# Mutational analysis of a minibinder against RNA 2',3'-cyclic phosphodiesterase

The target was RNA 2',3'-cyclic phosphodiesterase from Bacillaceae.

Target sequence: MTVKQQTHYFIGIKVPDEMITEIEKRQKGLITQFPFQRWVHPLDYHITLAFLGGIPIEKLRALQQLLEENIKGSSDFLLHINHLGVFGNHEKPRIFWAGLEEDMQLNKLRDKVYEICLSLEFTIDSRPFHPHITLARKWEGDKSFSPNLLDNNSFTINPSNMKVDSIQLFQTHLNQEPKYEVITSYTFADNH

Starting binder: MLTRAEARAEVQMYQDQKDESLPEPGETDKVVLAAAAKAAKRYPKLRNEVLEANGFTMDDVKL

A model of the two together, with the target as the first chain:
């Protein structure tokens, strides 16, 4: 008997449909220039707040309850998508991403999510927060990647603003495309 | 129980997560190695593939 174990989750912010369309249009011009092995399906675009991996059911229930209780009352805000970047070796980057203008409210939101996760004893990434939208993974070009290809003046989308008024718990479905399912959306309360 | 393709995808997911920030040692390597060890119980070749993809050797896992 084969038991599927698709119990992997992360907390993040789903990119809204209109912005997906604009990023996808810009990405079409990039694919021919940037031979990355794996390009992210547009319906999977997101900003990760906390990667959780596999979760036992009791921890998942506790997590959902704490998110429900603690995300209400957050203020909504706007993010600006305004540049391109890479992680990894600059000659063979591992991640190609769309970057965000620094935002203190996003940082506070991520801190709140981390406090919840740590209170439930999740093992989570301790590296500094560098929010981004991953576009592609693993450079496979014959020539080394050149940082000059990251001309921020050439990355223009309209709209460039993304309203954040919720966060999402995503489940990862291995070997599917698109692979991320929104399990729950945790909406901020309106502040007037 | 994961299929072989699913086990490969699970290991890849942890490798991708390691890559999703600036490189830092420590807990992210442990998570990737733990996922590889789990997969290796059923699919031993995945362990070596993960180690090589992340710049580890069999000597690095003696600890």
């Amino acid at each position: 008997m084969t038991v599927k174990q698709q119990t992997h989750y992360f907390i993040g912010i789903k990119v809204p449909d209109e912005m997906i369309t604009e990023i996808e249009k810009r990405q079409k011009g990039l694919i021919t220039q940037f031979p990355f092995q794996r390009w992210v399906h547009p319906l999977d675009y997101h900003i990760t707040l906390a990667f959780l991996g596999g979760i036992p059911i009791e921890k998942l229930r506790a997590l959902q309850q704490l998110l429900e209780e603690n995300i209400k009352g957050s203020s909504d805000f706007l993010l600006h998508i305004n540049h391109l970047g890479v992680f990894g070796n600059h000659e063979k980057p591992r991640i190609f991403w769309a970057g965000l203008e620094e935002d203190m409210q996003l940082n506070k939101l991520r801190d709140k999510v981390y406090e919840i996760c740590l209170s439930l004893e999740f093992t989570i990434d301790s590296r500094p927060f560098h929010p981004h939208i991953t576009l592609a993974r693993k450079w496979e070009g014959d020539k080394s990647f050149s940082p000059n290809l990251l001309d921020n003046n050439s990355f223009t989308i309209n709209p460039s603003n993304m309203k954040v008024d919720s966060i999402q718990l995503f489940q990862t479905h291995l070997n599917q495309e698109p692979k991320y399912e929104v399990i729950t959306s945790y909406t901020f309360a309106d502040n007037h | 129980m994961l299929t072989r393709a699913e086990a490969r995808a699970e290991v890849q997911m942890y490798q991708d997560q390691k890559d999703e920030s600036l490189p830092e040692p420590g807990e992210t390597d442990k998570v990737v190695l733990a996922a590889a060890a789990k997969a290796a119980k059923r699919y031993p070749k995945l362990r070596n593939e993960v180690l090589e993809a992340n710049g580890f050797t069999m000597d690095d896992v003696k600890l």

Binding was never measured, and every structure and effect described here came from computational prediction.

## 1. E20→Q

The binder mutation E20→Q came out behind the starting design in the prediction. In the binder's first helix, E20 had formed a salt bridge with target R137, hydrogen-bonded to H132 and T134, and rested against I95. With glutamine, which has a similar shape but no charge, the binder could not be placed reliably, suggesting that the charge mattered.

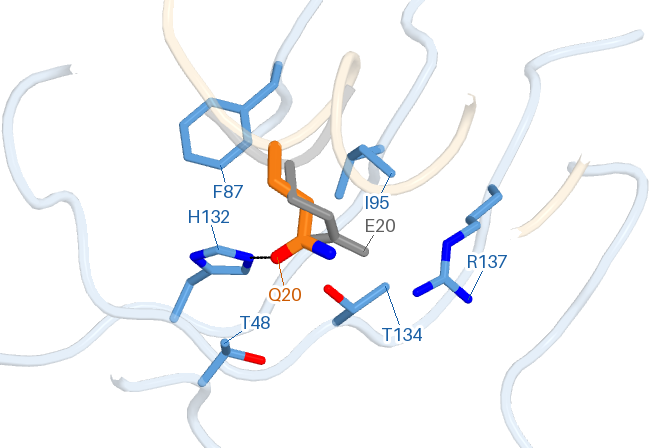
E20→Q near target H132, T134 and R137, with the old side chain in gray, the new one in orange and target residues in blue. Here and below, any dashes link polar atoms that lie close in one sampled model; only those that persist from model to model count as bonds in the text.

## 2. E20→L

With E20→L, the modelled interface also deteriorated. Again no dependable binding arrangement emerged. Leucine can supply neither the salt bridge nor the side-chain hydrogen bonds, which probably explained the loss. The starting design remained the running best.

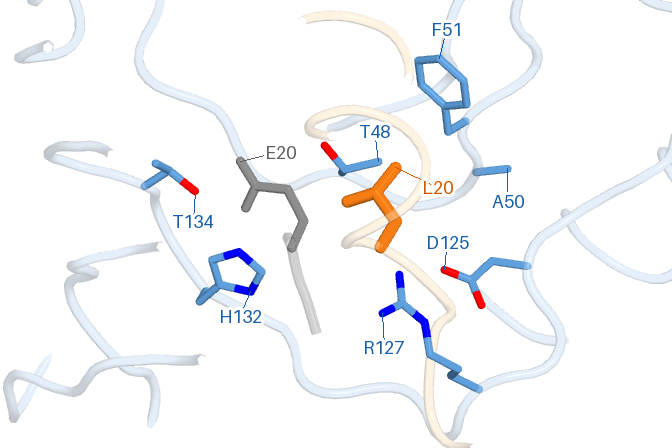
E20→L laid onto the earlier design's pose, near target R127, H132 and T134.

## 3. K18→M + S21→N

K18→M + S21→N was predicted to stabilize the complex greatly. At the end of the first helix, S21 had only grazed target R127. The longer asparagine lay against it, made a backbone hydrogen bond to it, and hydrogen-bonded to target H130 and the P128 backbone. Binder position 18 kept its backbone bond to R127, while binder L22 gained contact with target R94.

The new bonds pointed to asparagine, although removing a lysine near an arginine might also have helped. Both mutations entered the running best.

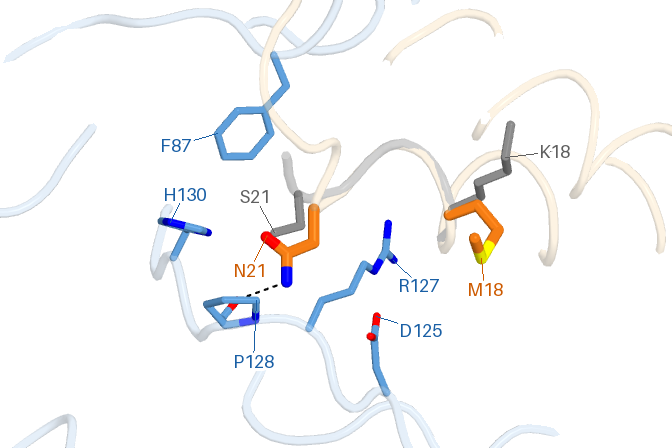
K18→M + S21→N beside target R127, P128 and H130.

## 4. E27→T

The loop mutation E27→T came out far ahead in the prediction and was carried forward. Neither side chain touched the target consistently, but the binder shifted. Its Q17, E20 and P23 gained backbone hydrogen bonds with target R127, H132 and G88, respectively, while its T28, V32 and A53 lost contacts. The benefit seemed indirect, perhaps arising from a different loop conformation.

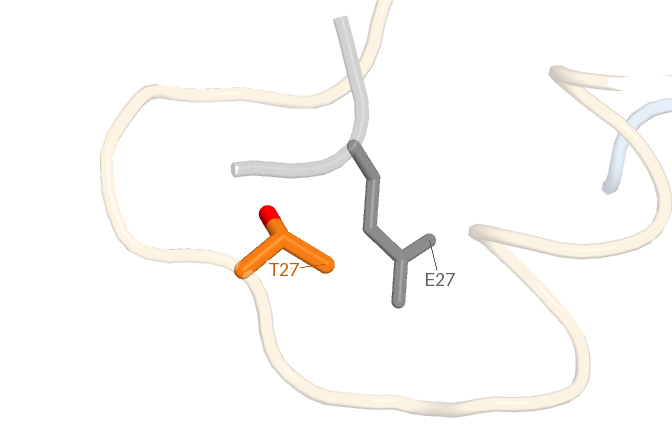
E27→T with the old binder laid onto the new pose and no target residue close enough to draw.

## 5. Q12→E + Q17→E

The modelled interface deteriorated sharply with Q12→E + Q17→E, both in the first helix. Binder E12 added a salt bridge to its existing contact with target R38. E17 stayed against target F51, but lost its backbone bond to R127 and brought a negative charge close to D125. That repulsion plausibly outweighed the new salt bridge, though the mutations were not tested separately.

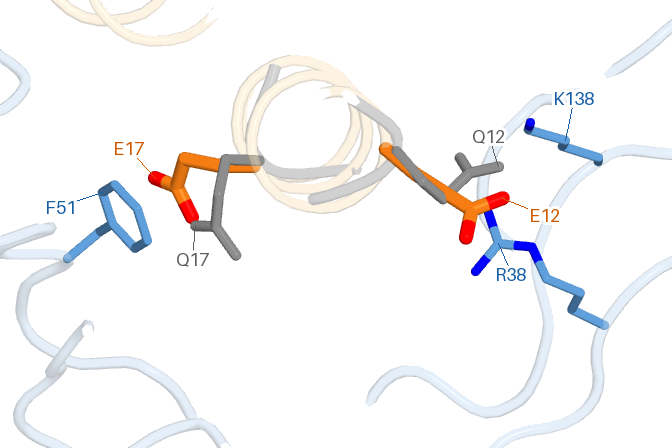
Q12→E + Q17→E with target R38, F51 and K138.

## 6. L22→V

L22→V left the prediction essentially unchanged and was not adopted. The loop leucine had nestled against target F87, G88 and R94, whereas the shorter valine only brushed F87, G88 and R127. New contacts elsewhere, including a hydrogen bond from binder E24 to target H90, may have compensated.

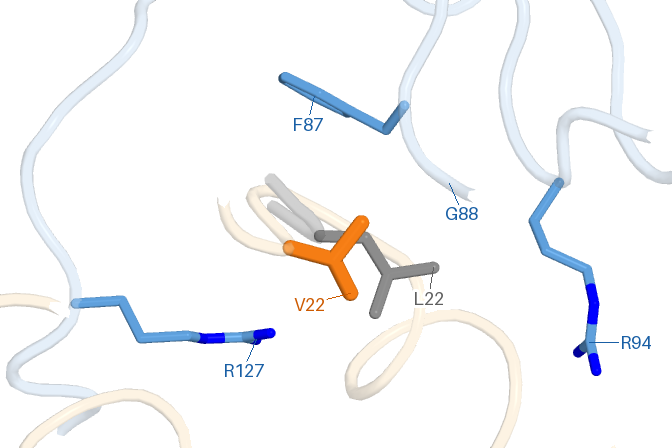
L22→V among target F87, G88, R94 and R127.

## 7. L2→K + Q17→H

L2→K + Q17→H was predicted to destabilize the complex. Near the binder's N-terminus, lysine reached target Q6, where leucine had only skimmed Q5. Histidine preserved the glutamine's contacts with target F51 and R127 and added a hydrogen bond to D125. However, binder Y14 and Y43 lost their packing against target H8 and F51, respectively. Those aromatic contacts may have been worth more than the gains, but neither mutation could be singled out.

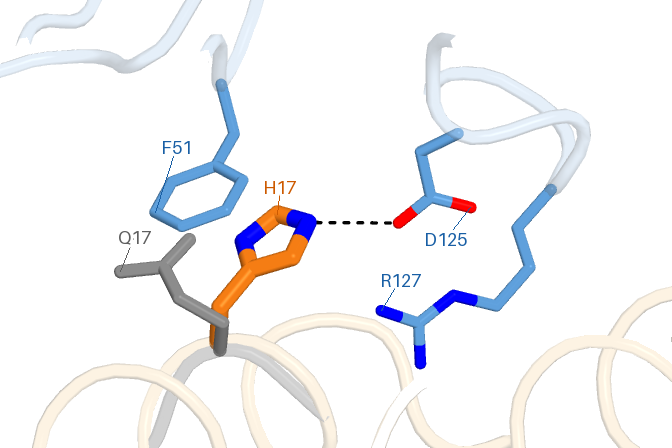
Q17→H beside target F51, D125 and R127.

## 8. E20→K

The charge reversal E20→K fell behind the running best in the prediction. Lysine lay against target F87, I95 and H132, without the glutamate's hydrogen bonds or its salt bridge to R137. The binder shifted, and its D16 lost a salt bridge with target R38. A positive side chain appeared poorly suited to a site flanked by arginine.

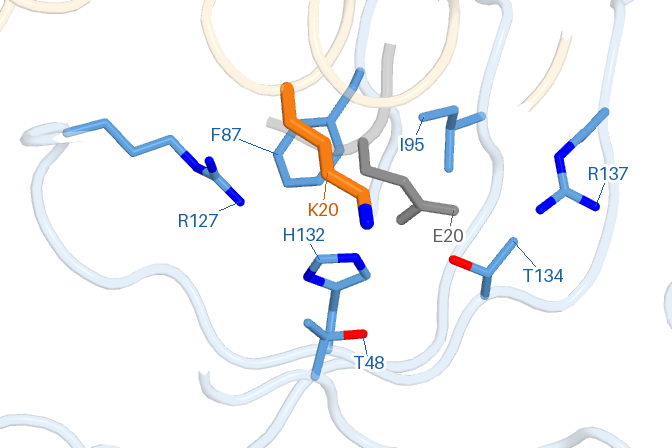
E20→K among target F87, I95, H132, T134 and R137.

## 9. Q12→F

The modelled interface was about equally good with Q12→F, which was not kept. Glutamine had leaned against target R38, while phenylalanine found no lasting partner. This contact therefore seemed dispensable.

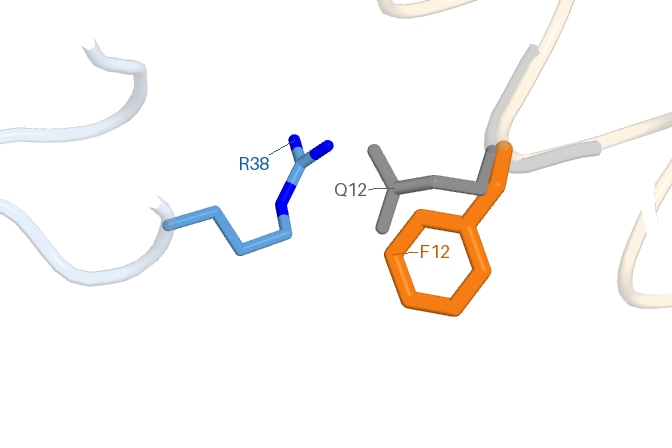
Q12→F beside target R38.

## 10. A39→L

A39→L, in the binder's second helix, was predicted to destabilize the complex severely. Alanine had sat against target R127, but leucine made no persistent target contact. The binder moved, losing the backbone bonds from its E20 to target H132 and from its P23 to target G88, both gained in round 4. The larger side chain probably could not fit the existing arrangement.

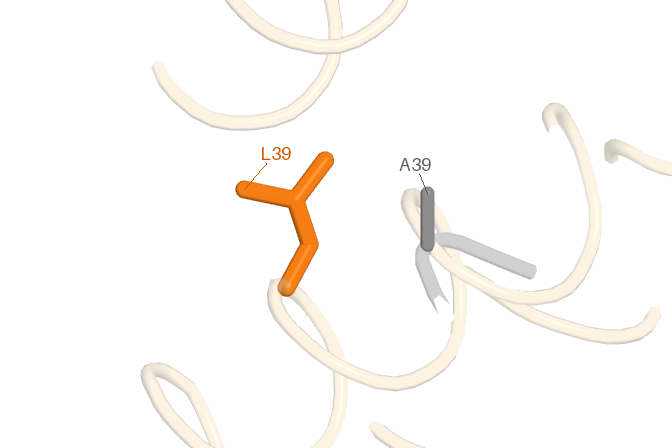
A39→L with the old binder laid onto the new pose and no target residue close enough to draw.

## 11. N21→Y

N21→Y came out level in the prediction, so asparagine stayed. Tyrosine retained packing against target R127, gave up the hydrogen bonds to R127 and the P128 backbone, and instead touched and hydrogen-bonded to D125. The position apparently accommodated polar side chains of quite different sizes.

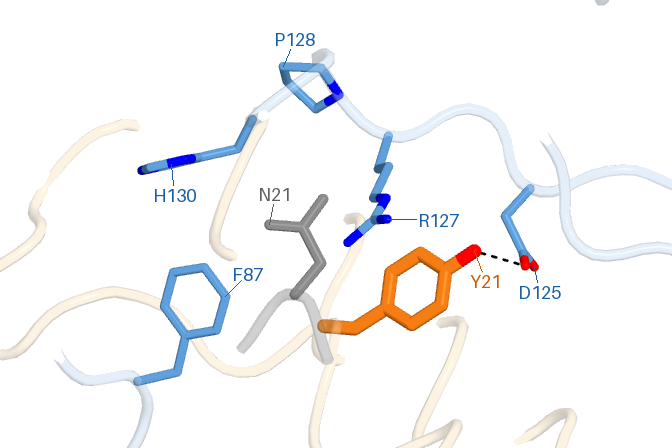
N21→Y near target D125, R127, P128 and H130.

## 12. M58→W

With M58→W the modelled interface improved, giving a new running best. Neither residue in this C-terminal loop was in regular contact with the target. Elsewhere, binder Y14 and Q17 gained hydrogen bonds to target H8 and D125, respectively, and binder E20 regained contact with target I95, while several backbone bonds disappeared. The contacts did not reveal how tryptophan produced the improvement.

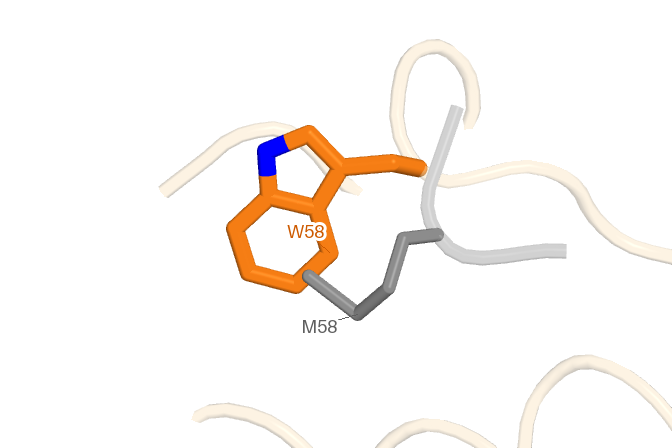
M58→W, with no target residue close enough to draw.

## 13. E20→L

Tried on the updated running best, E20→L came out behind in the prediction. This time the binder could be placed, with leucine against target F87 and R127, but the bonds to H132, T134 and R137 were gone. Binder L22 also lost contact with target F87 and R94. Hydrophobic packing seemed a poor substitute for the glutamate's polar network.

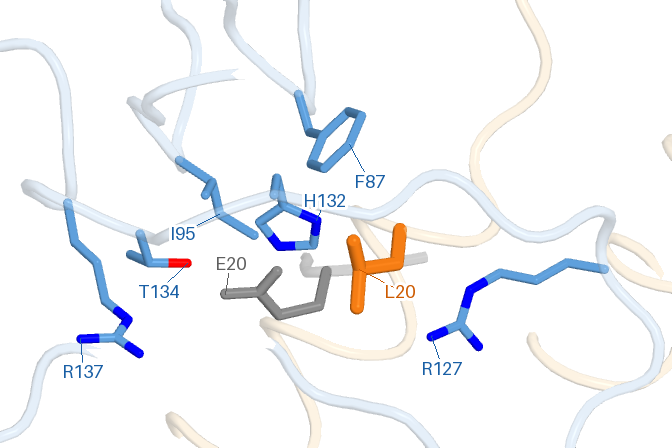
E20→L among target F87, R127, H132, T134 and R137.

## 14. L2→M + N21→P

A large destabilization of the complex was predicted for L2→M + N21→P. Methionine reached target Q6, where leucine had lacked a steady contact. Proline traded the asparagine's hydrogen bond to target D125 for contacts with F87, R127 and H130. The binder shifted, and its L22 and P23 lost their backbone bonds to the target. Proline, which restricts the backbone and lacks an amide hydrogen, may have distorted the end of the helix, although its effect was not isolated.

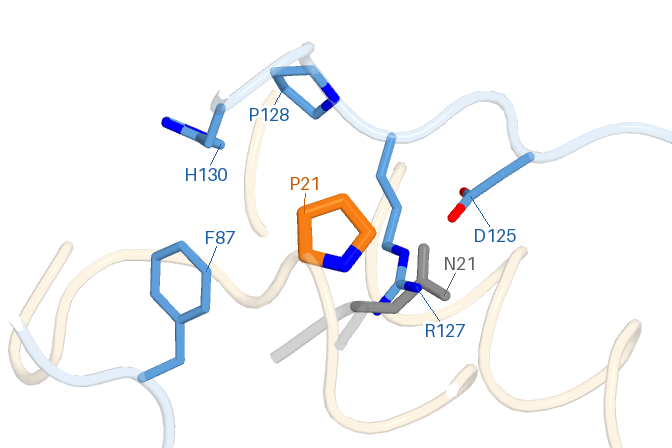
N21→P near target F87, D125, R127 and H130.

## 15. E24→Q

E24→Q made no appreciable difference to the prediction and was set aside. Like glutamate, glutamine in this binder loop lay against target F87 and W97 and hydrogen-bonded to H130. Shape and hydrogen bonding appeared sufficient here without a negative charge, in contrast to binder position 20.

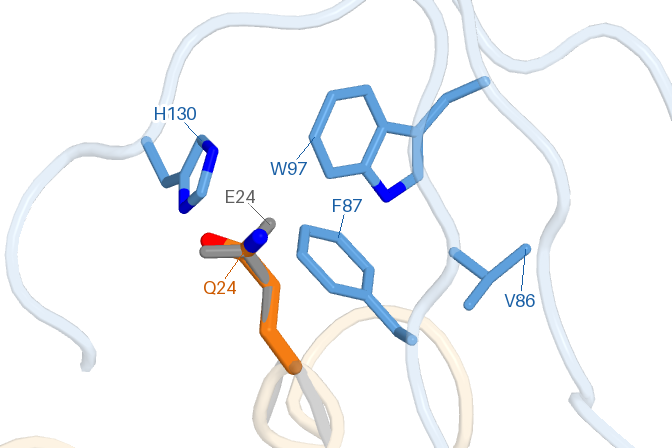
E24→Q beside target F87, W97 and H130.

## 16. D16→A + E24→K

Under D16→A + E24→K, the modelled interface deteriorated markedly. In the first helix, D16 had formed salt bridges with target R38 and R137, whereas alanine scarcely reached R137. Lysine kept the contacts with target F87 and W97 but lost the hydrogen bond to H130. The missing salt bridges were a likely cause, though tolerance of glutamine at binder position 24 did not establish that lysine was harmless.

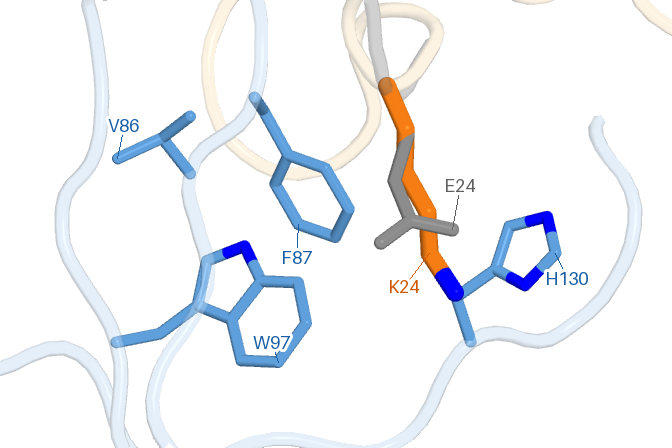
E24→K beside target F87, W97 and H130.

## 17. E10→Y + V31→N

E10→Y + V31→N was predicted to destabilize the complex. Tyrosine preserved the first helix's contacts with target H8 and L174 and added packing and a hydrogen bond at Q6. In the second helix, asparagine lost the valine's hydrophobic contact with target P128. Binder Q17 and N21 also lost their hydrogen bonds to target D125. These losses may have outweighed the gains, but the mutations' separate contributions were unresolved.

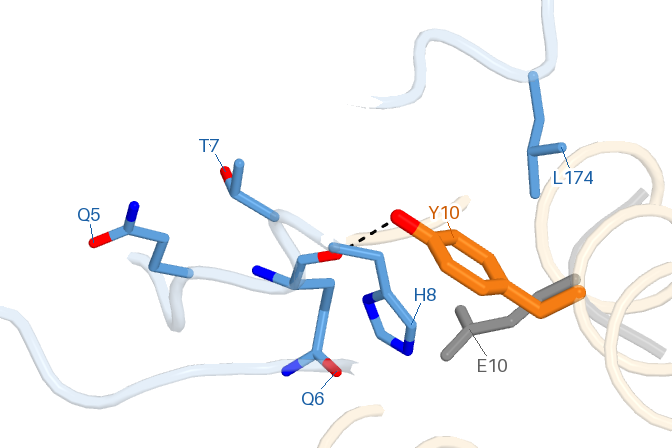
E10→Y near target Q6, H8 and L174.

## The resulting design and what the predictions favored

The best design overall came from round 12 and carried K18→M + S21→N + E27→T + M58→W. It came out far ahead of the start in the prediction, with a confidently modelled interface.

Final binder: MLTRAEARAEVQMYQDQMDENLPEPGTTDKVVLAAAAKAAKRYPKLRNEVLEANGFTWDDVKL

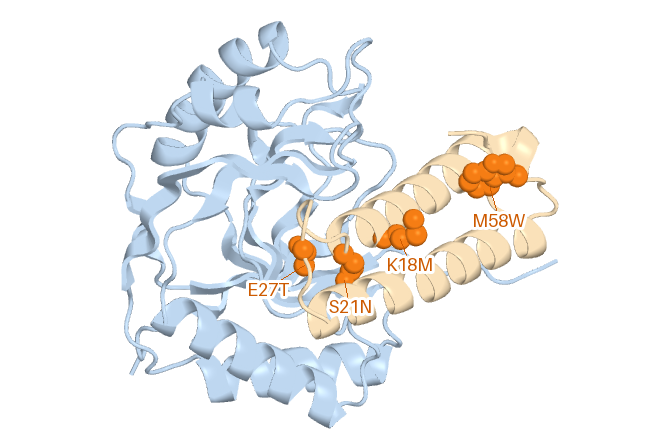
The final complex, with the target in pale blue, the binder in pale orange and side chains that differ from the start as orange spheres.

The predictions favored acidic binder residues facing the target's arginines. The clearest case was E20, which engaged target R137, H132 and T134 and fared better than glutamine, leucine or lysine. Binder D16 bridged target R38 and R137, although it was changed only in a pair, and binder D19, never varied, paired with target R94. Around target D125, the favored design presented hydrogen-bond donors or positive charge through Q17, N21, R42 and Y43.

Nonpolar contacts completed the modelled interface, with binder M13 against target H8, F51 and L174, binder L22 against target F87, and binder V31 and V32 against target P128. Binder positions 12, 21, 22 and 24 each tolerated a substitution, while T27 and W58 helped without steady target contact.

The predictions argued against replacing binder E20 or enlarging A39 to leucine. Less certainly, because the evidence came from paired mutations, they also disfavored an acid at binder position 17, proline at 21, a polar residue at 31 and removal of the charge at 16.